Side-chain swaps in a minibinder against a LytTR-type domain protein

The target is an HTH LytTR-type domain-containing protein from Bacillota.

Target sequence: MKITVEHISTGENEIVLKCRQLDSEIQKILAYLKESMEKLVAQKDGEKFLLLSDEVFYVESVDNKTFIYTKDAVMESQDSLFFIENKYSNMGLVRIGKSQLVNLHHIKKLKSIINSRIEVTLESGDRLVVSRHFACTFKSRLGIEN

Starting binder sequence: PPPGSPAARARRERRRRHLRAAMPVVRRVLEARRRYGSDPRVLRRYISDDAIDLLELAAVERDDPSVAPIRAAIRLLA

Predicted starting complex, target first:
Amino acid sequence: MKITVEHISTGENEIVLKCRQLDSEIQKILAYLKESMEKLVAQKDGEKFLLLSDEVFYVESVDNKTFIYTKDAVMESQDSLFFIENKYSNMGLVRIGKSQLVNLHHIKKLKSIINSRIEVTLESGDRLVVSRHFACTFKSRLGIEN
Amino acid sequence: PPPGSPAARARRERRRRHLRAAMPVVRRVLEARRRYGSDPRVLRRYISDDAIDLLELAAVERDDPSVAPIRAAIRLLA
């Protein structure tokens, strides 16, 4: 596969895929690009906000409501935790408990704690816990050996 | 987030929810200890992983004195 980058001084950035057929490799690239351009819709005080996945620090489900925590705000989403997990797993969001996702991109530090759990400190200062059930997958996503 | 902001209020409410959810589990740990003894391996048979998750999530606020009973319960299970 040939990759060419051309610098432009004006206009919008473009990506052009030239292919003889839409094979599985090209379809994976297209899916990633489409997911990267999608924004999460969240709401706060009756206003809707469009969020890039990288603005999300963590997500929590409480009483069948989904709350998205950014650096400086908490917003509600109409999407379920399950839907957000599945749609944005390739964008850094990982399940850490029955009711919580965390964005790996915003983790500041980790601490192994008792009962096979992991304490997570985010760049915002928020602390979360990776439950025992999710700890192995969580470490694998970070490239950390058990 | 800045003190007094909506984000700070939401984070305090989240912490309060976690504390409320953990206290019934603390009571269950103490009851299991009274009935079955102090061996953590025995106690863990009566306290689910989900319940332990509630304790651990509440206990992350290490500087908050209200988590002391929760941390004590966690240590009984360790």

All structures and binding effects described here come from computer modelling, and none was measured.

The first mutant is H18I, in the binder's helix 1, and predicted affinity rises. The histidine hydrogen-bonds to the target's E60, whereas isoleucine finds no lasting partner. Elsewhere, binder L57 gains contact with target L128, and binder R14 loses its hydrogen bond to target Y58. The histidine's bond is evidently dispensable, and the benefit may be indirect. H18I is carried forward.

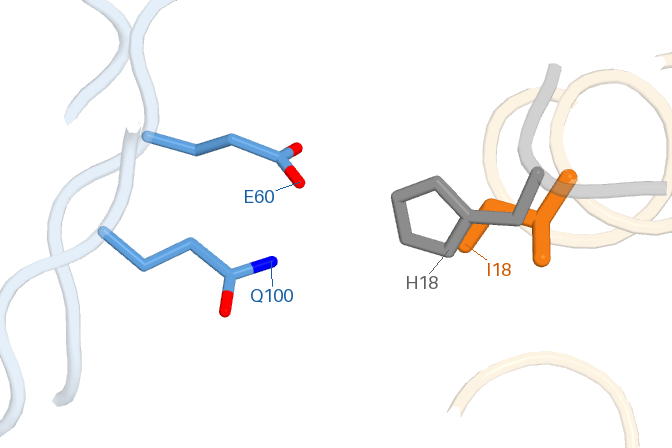
H18I near target E60 and Q100, with the old side chain in gray, the new one in orange and target residues in blue. Each close-up shows one of several predicted models, with close polar atoms joined by dashes; some don't hold up in repeat predictions, and the text doesn't count them.

E56S, in helix 3, outperforms the best design so far in silico. The glutamate lies against target I113 and V129, while serine touches only V129. A carboxylate is costly to strip of water beside hydrophobic side chains, so removing it may be worth the lost contact. The swap is kept.

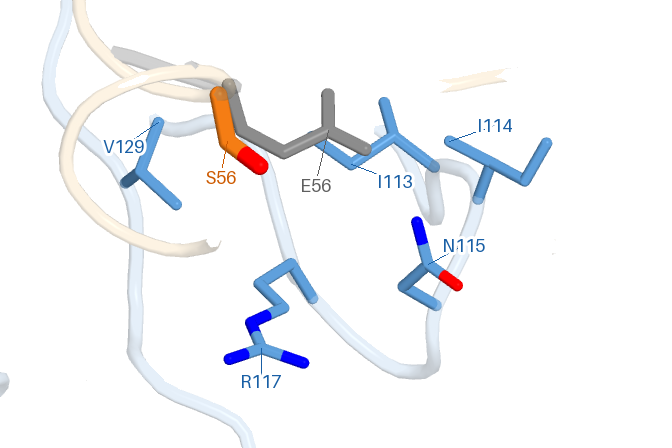
E56S with target I113, I114, N115, R117 and V129.

With R16E, predicted affinity is essentially unchanged. Neither side chain at this helix 1 position holds a contact with the target, which probably explains why reversing the charge matters so little. R16 stays.

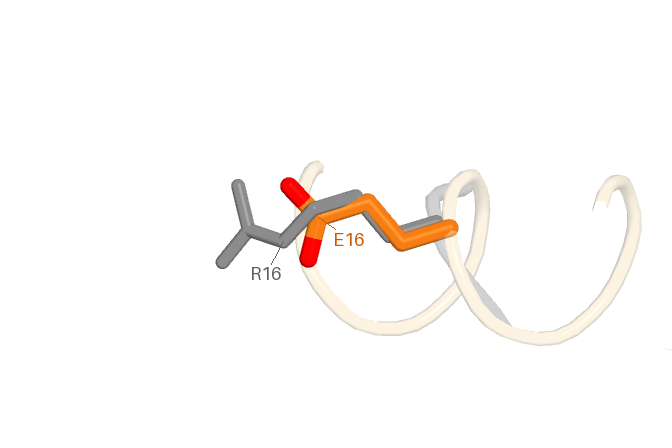
R16E, with no target residue close enough to be drawn.

R11L+R14K, both in helix 1, scores far below the best design so far. R11 rests against target Y69, hydrogen-bonds to the backbone of T70 and forms a salt bridge with D126; leucine retains only the Y69 contact. Lysine at 14 preserves the salt bridge to target E60 and hydrogen-bonds to Y58, but lacks the arginine's packing against Y58, E60 and Y69. Binder R17 also lets go of target E60 and V62. Either swap could be responsible, and neither is kept.

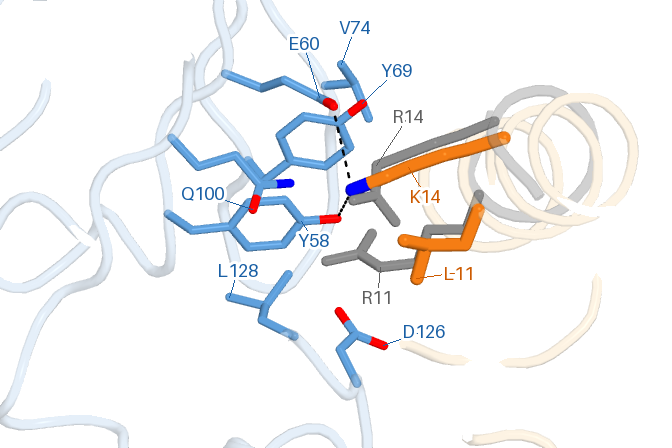
R11L+R14K among target Y58, E60, Y69, V74 and D126.

Predicted affinity falls with L77I+A78I, at the binder's C-terminus. Residue 77 only grazes target N115 before and after, and residue 78 meets target I114 as either alanine or isoleucine. The contacts do not explain the decline, and the pair is dropped.

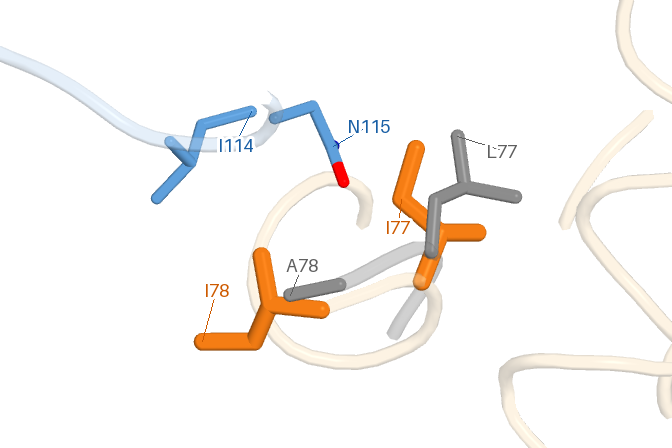
L77I+A78I beside target I114 and N115.

R14Y underperforms by a wide margin in silico. Tyrosine hydrogen-bonds to target E60 and Q100 and still lies against E60, but the salt bridge and the contacts with target Y58 and Y69 are gone. Binder R11 also loses target Y69, and binder R17 loses V62. A neutral, rigid ring seems a poor substitute for a flexible cation that can pair with a glutamate while lying along aromatic rings. R14 is retained.

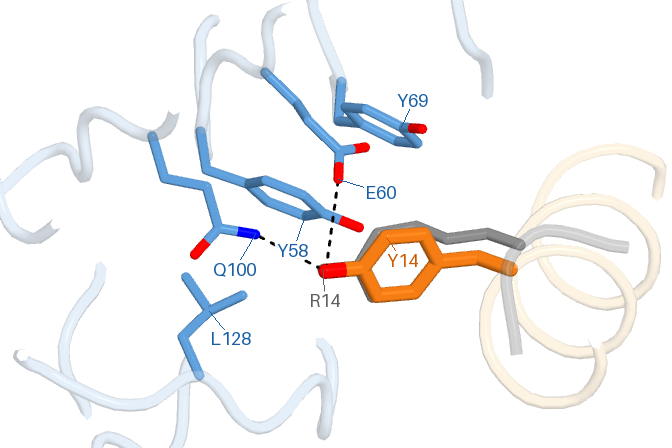
R14Y with target Y58, E60, Y69, Q100 and L128.

A7E, early in helix 1, lowers predicted affinity. The alanine touches target D72, and glutamate adds contact with A73 and a salt bridge to K44. However, binder R11 slips off target Y69, and binder R62 loses its salt bridge to target E119. Placing an acid beside D72 may also cost more than the new ion pair returns. The swap is not adopted.

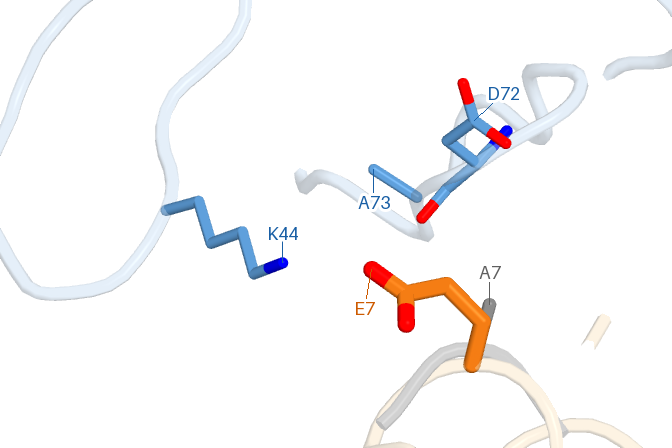
A7E next to target K44, D72 and A73.

For R17K+L57Y, predicted affinity falls sharply. In helix 1, R17 forms a salt bridge with target E60 and leans on V62, and the shorter lysine sustains neither contact. In helix 3, tyrosine meets target L128 and V129 just as leucine does. The visible loss is at 17, though the bulkier ring at 57 could contribute too. Both swaps are discarded.

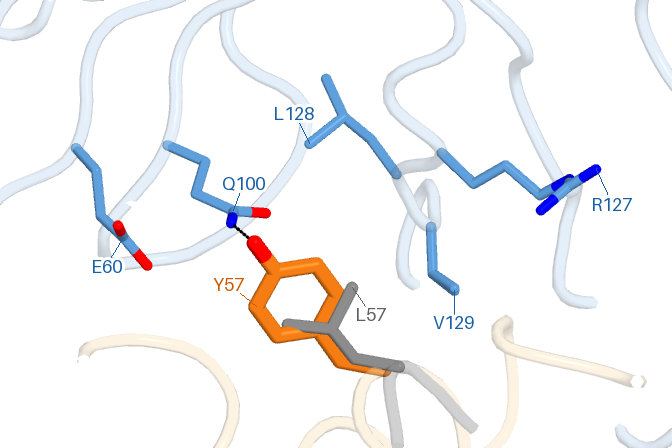
L57Y with target E60, Q100, R127, L128 and V129.

D53E, in helix 3, scores well below the best design so far. Glutamate keeps the aspartate's salt bridge to target R117 and hydrogen bond to S131, and also presses against R117. The losses are around it: binder I52 stops packing with target R117, binder D50 with K98 and binder R14 with Y58. One extra methylene may force the binder to sit differently to preserve the same polar pairs. D53 stays.

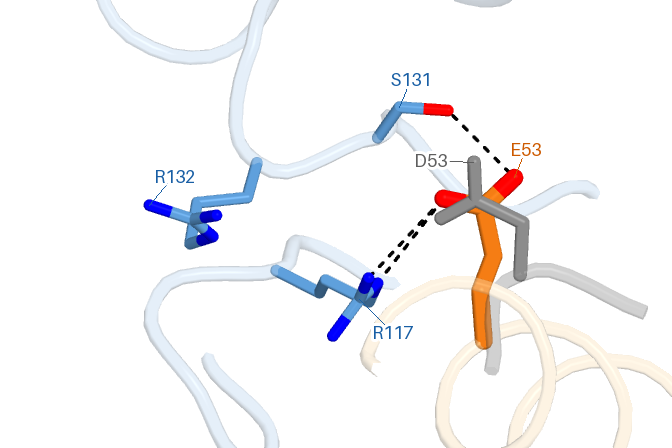
D53E facing target R117, S131 and R132.

A7I+R11K, in helix 1, raises predicted affinity. Where alanine reaches only target D72, isoleucine extends over D72, A73 and V74. Lysine gives up the arginine's hydrogen bond to the backbone of target T70 but keeps the Y69 contact and the D126 salt bridge. Binder R14 comes away from target Y58. Broader nonpolar contact at 7 with the charge preserved at 11 is a plausible explanation, though their shares cannot be separated. Both swaps join H18I and E56S in the best design so far.

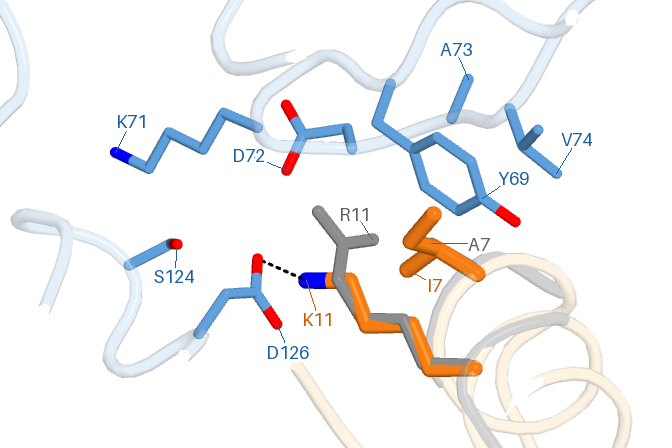
A7I+R11K with target Y69, D72, A73, V74 and D126.

D50Y, in helix 3, scores about level with that design. Tyrosine still lies against target K98 but cannot form the aspartate's salt bridge. Other contacts shift both ways: binder R14 regains target Y58, for example, while binder L57 loses target L128. Either the ion pair is worth little or the changes offset each other. D50 remains.

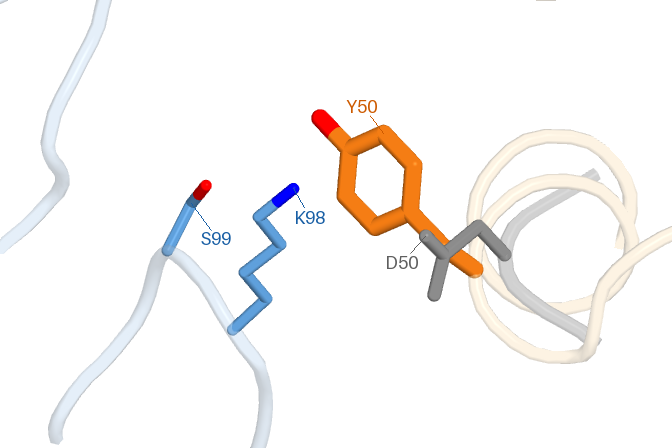
D50Y beside target K98 and S99.

The helix 3 pair D53T+L57M underperforms in silico. Threonine still touches target S131 but replaces the salt bridge to R117 with a neutral hydrogen bond. Methionine holds target V129 and loses L128. Binder V60 also loses its backbone hydrogen bond to target R127. Weaker charge pairing and poorer hydrophobic fit could each contribute, and the pair is set aside.

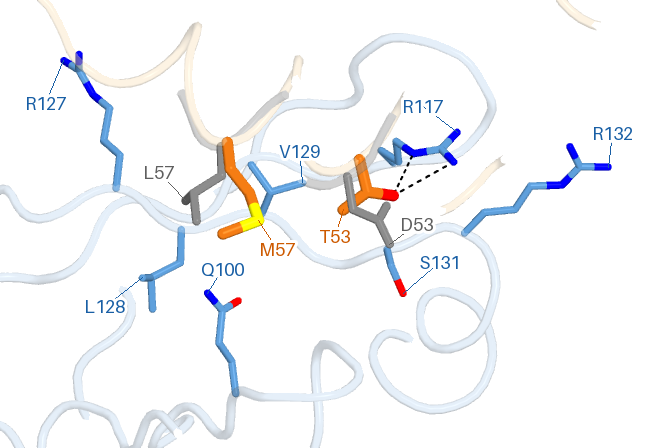
D53T+L57M with target R117, R127, L128, V129 and S131.

Predicted affinity drops with I7W+L57S. Despite its size, tryptophan covers only target D72 and A73, missing the V74 that isoleucine reaches. Serine at 57 loses target L128 and only brushes V129, and binder K11 no longer nestles against target D126. Both helices give up hydrophobic contact, so neither swap can be singled out, and neither is carried forward.

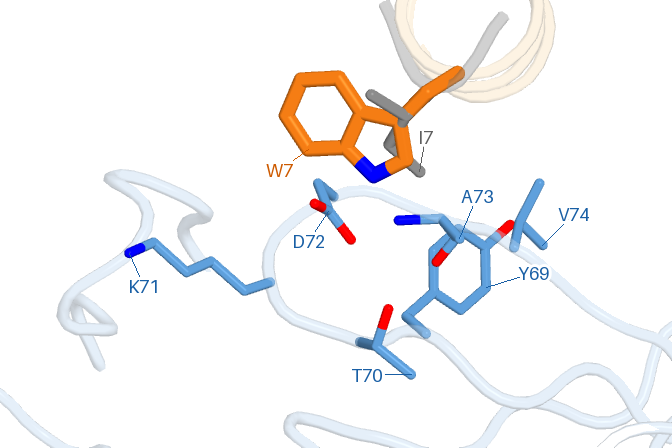
I7W with target Y69, D72, A73 and V74.

R14N scores below the best design so far. Asparagine hydrogen-bonds to target E60 but has no charge for the salt bridge and loses the arginine's packing against E60 and Y69. Binder I7 also parts from target V74. As with tyrosine, a hydrogen bond to E60 appears insufficient, so arginine stays.

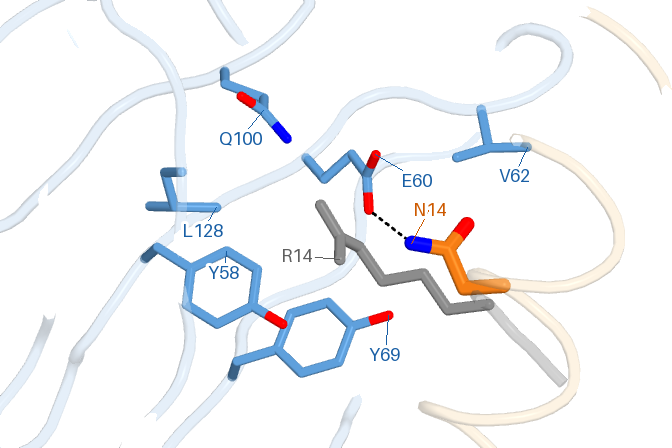
R14N among target Y58, E60, V62 and Y69.

With R14V, predicted affinity falls steeply. Valine is short and nonpolar, and it hardly reaches target E60 or Y69. Binder R17 also loses its salt bridge to target E60 and its contact with V62, leaving E60 without either arginine partner. This suggests that R14 helps seat the neighboring turn of helix 1 as well. The swap is rejected.

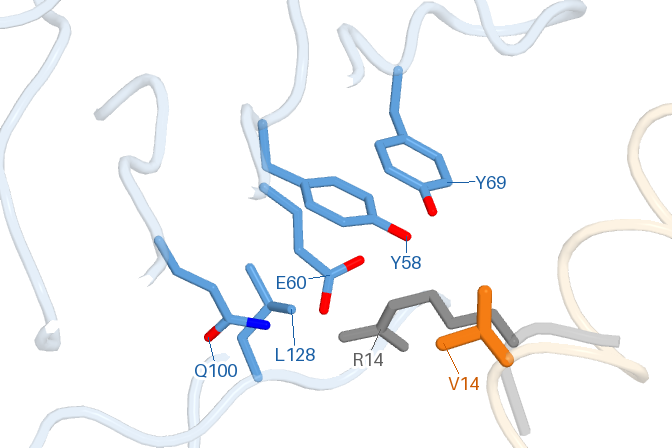
R14V with target Y58, E60, Y69, Q100 and L128.

V60D, in the binder's helix 3, underperforms in silico. The valine sits against target E119 and R127, with a backbone hydrogen bond to R127, whereas aspartate holds no stable contact. Binder L57 picks up a backbone bond to R127, but binder I52 loses target N115 and binder A78 loses I114. Repulsion from E119 may outweigh any attraction to R127. V60 is kept.

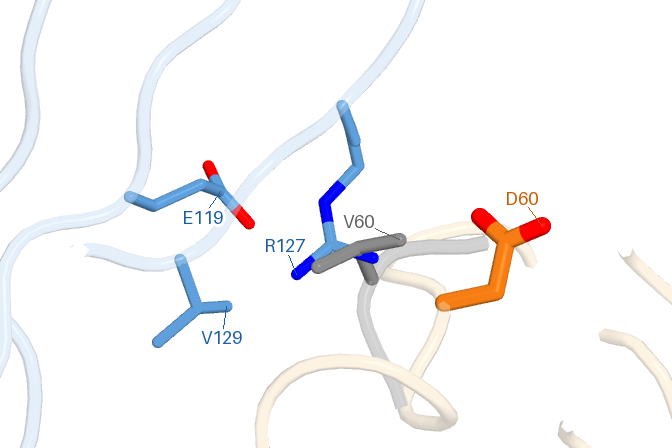
V60D near target E119, R127 and V129.

L77F, in helix 4, leaves predicted affinity about where it was. Phenylalanine, like leucine, only skims target N115. Binder I74 gains a backbone hydrogen bond to N115 while binder I52 loses touch with it, which may be an even trade. L77 stays.

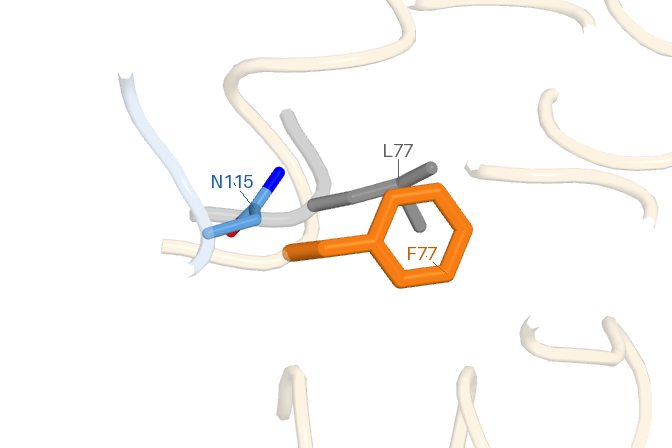
L77F beside target N115.

The best design overall carries A7I+R11K+H18I+E56S. It scores far above the starting binder, and its interface is predicted with confidence.

Final binder sequence: PPPGSPIARAKRERRRRILRAAMPVVRRVLEARRRYGSDPRVLRRYISDDAIDLLSLAAVERDDPSVAPIRAAIRLLA

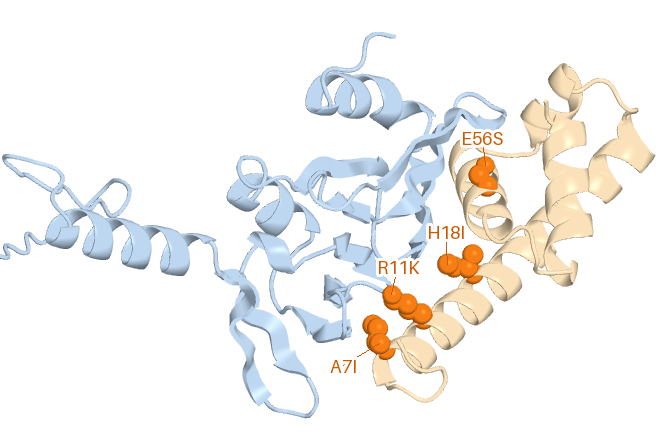
The final complex, with the target in pale blue, the binder in pale orange and the side chains that differ from the start as orange spheres.

Along helix 1, the predictions favor positive charge on long side chains. Arginine at 14, engaging target E60 and Y69, has the strongest support, since tyrosine, asparagine and valine each lower predicted affinity on their own. Arginine at 17, against target E60 and V62, and lysine at 11, against D126 and Y69, also look suitable, as does isoleucine at 7 across target D72, A73 and V74, though these rest on paired swaps. Glutamate at 7 is disfavored, and isoleucine is preferred to histidine at 18.

Along helix 3, the predictions favor a close fit with carefully placed acids. Aspartate at 53 pairs with target R117, and even glutamate fares much worse there. The untested binder D49 also pairs with target R117 and R132. Beside target V129, small, neutral serine is preferred to glutamate at 56, and leucine at 57 covers L128 and V129, although its replacements were tried only in pairs. Position 60 favors valine over aspartate next to target E119. Positions 16, 50 and 77 each tolerate a swap without gain, while isoleucines at both 77 and 78 are disfavored. The main things to avoid, by these predictions, are replacing R14, lengthening D53 and putting acids at 7, 56 or 60.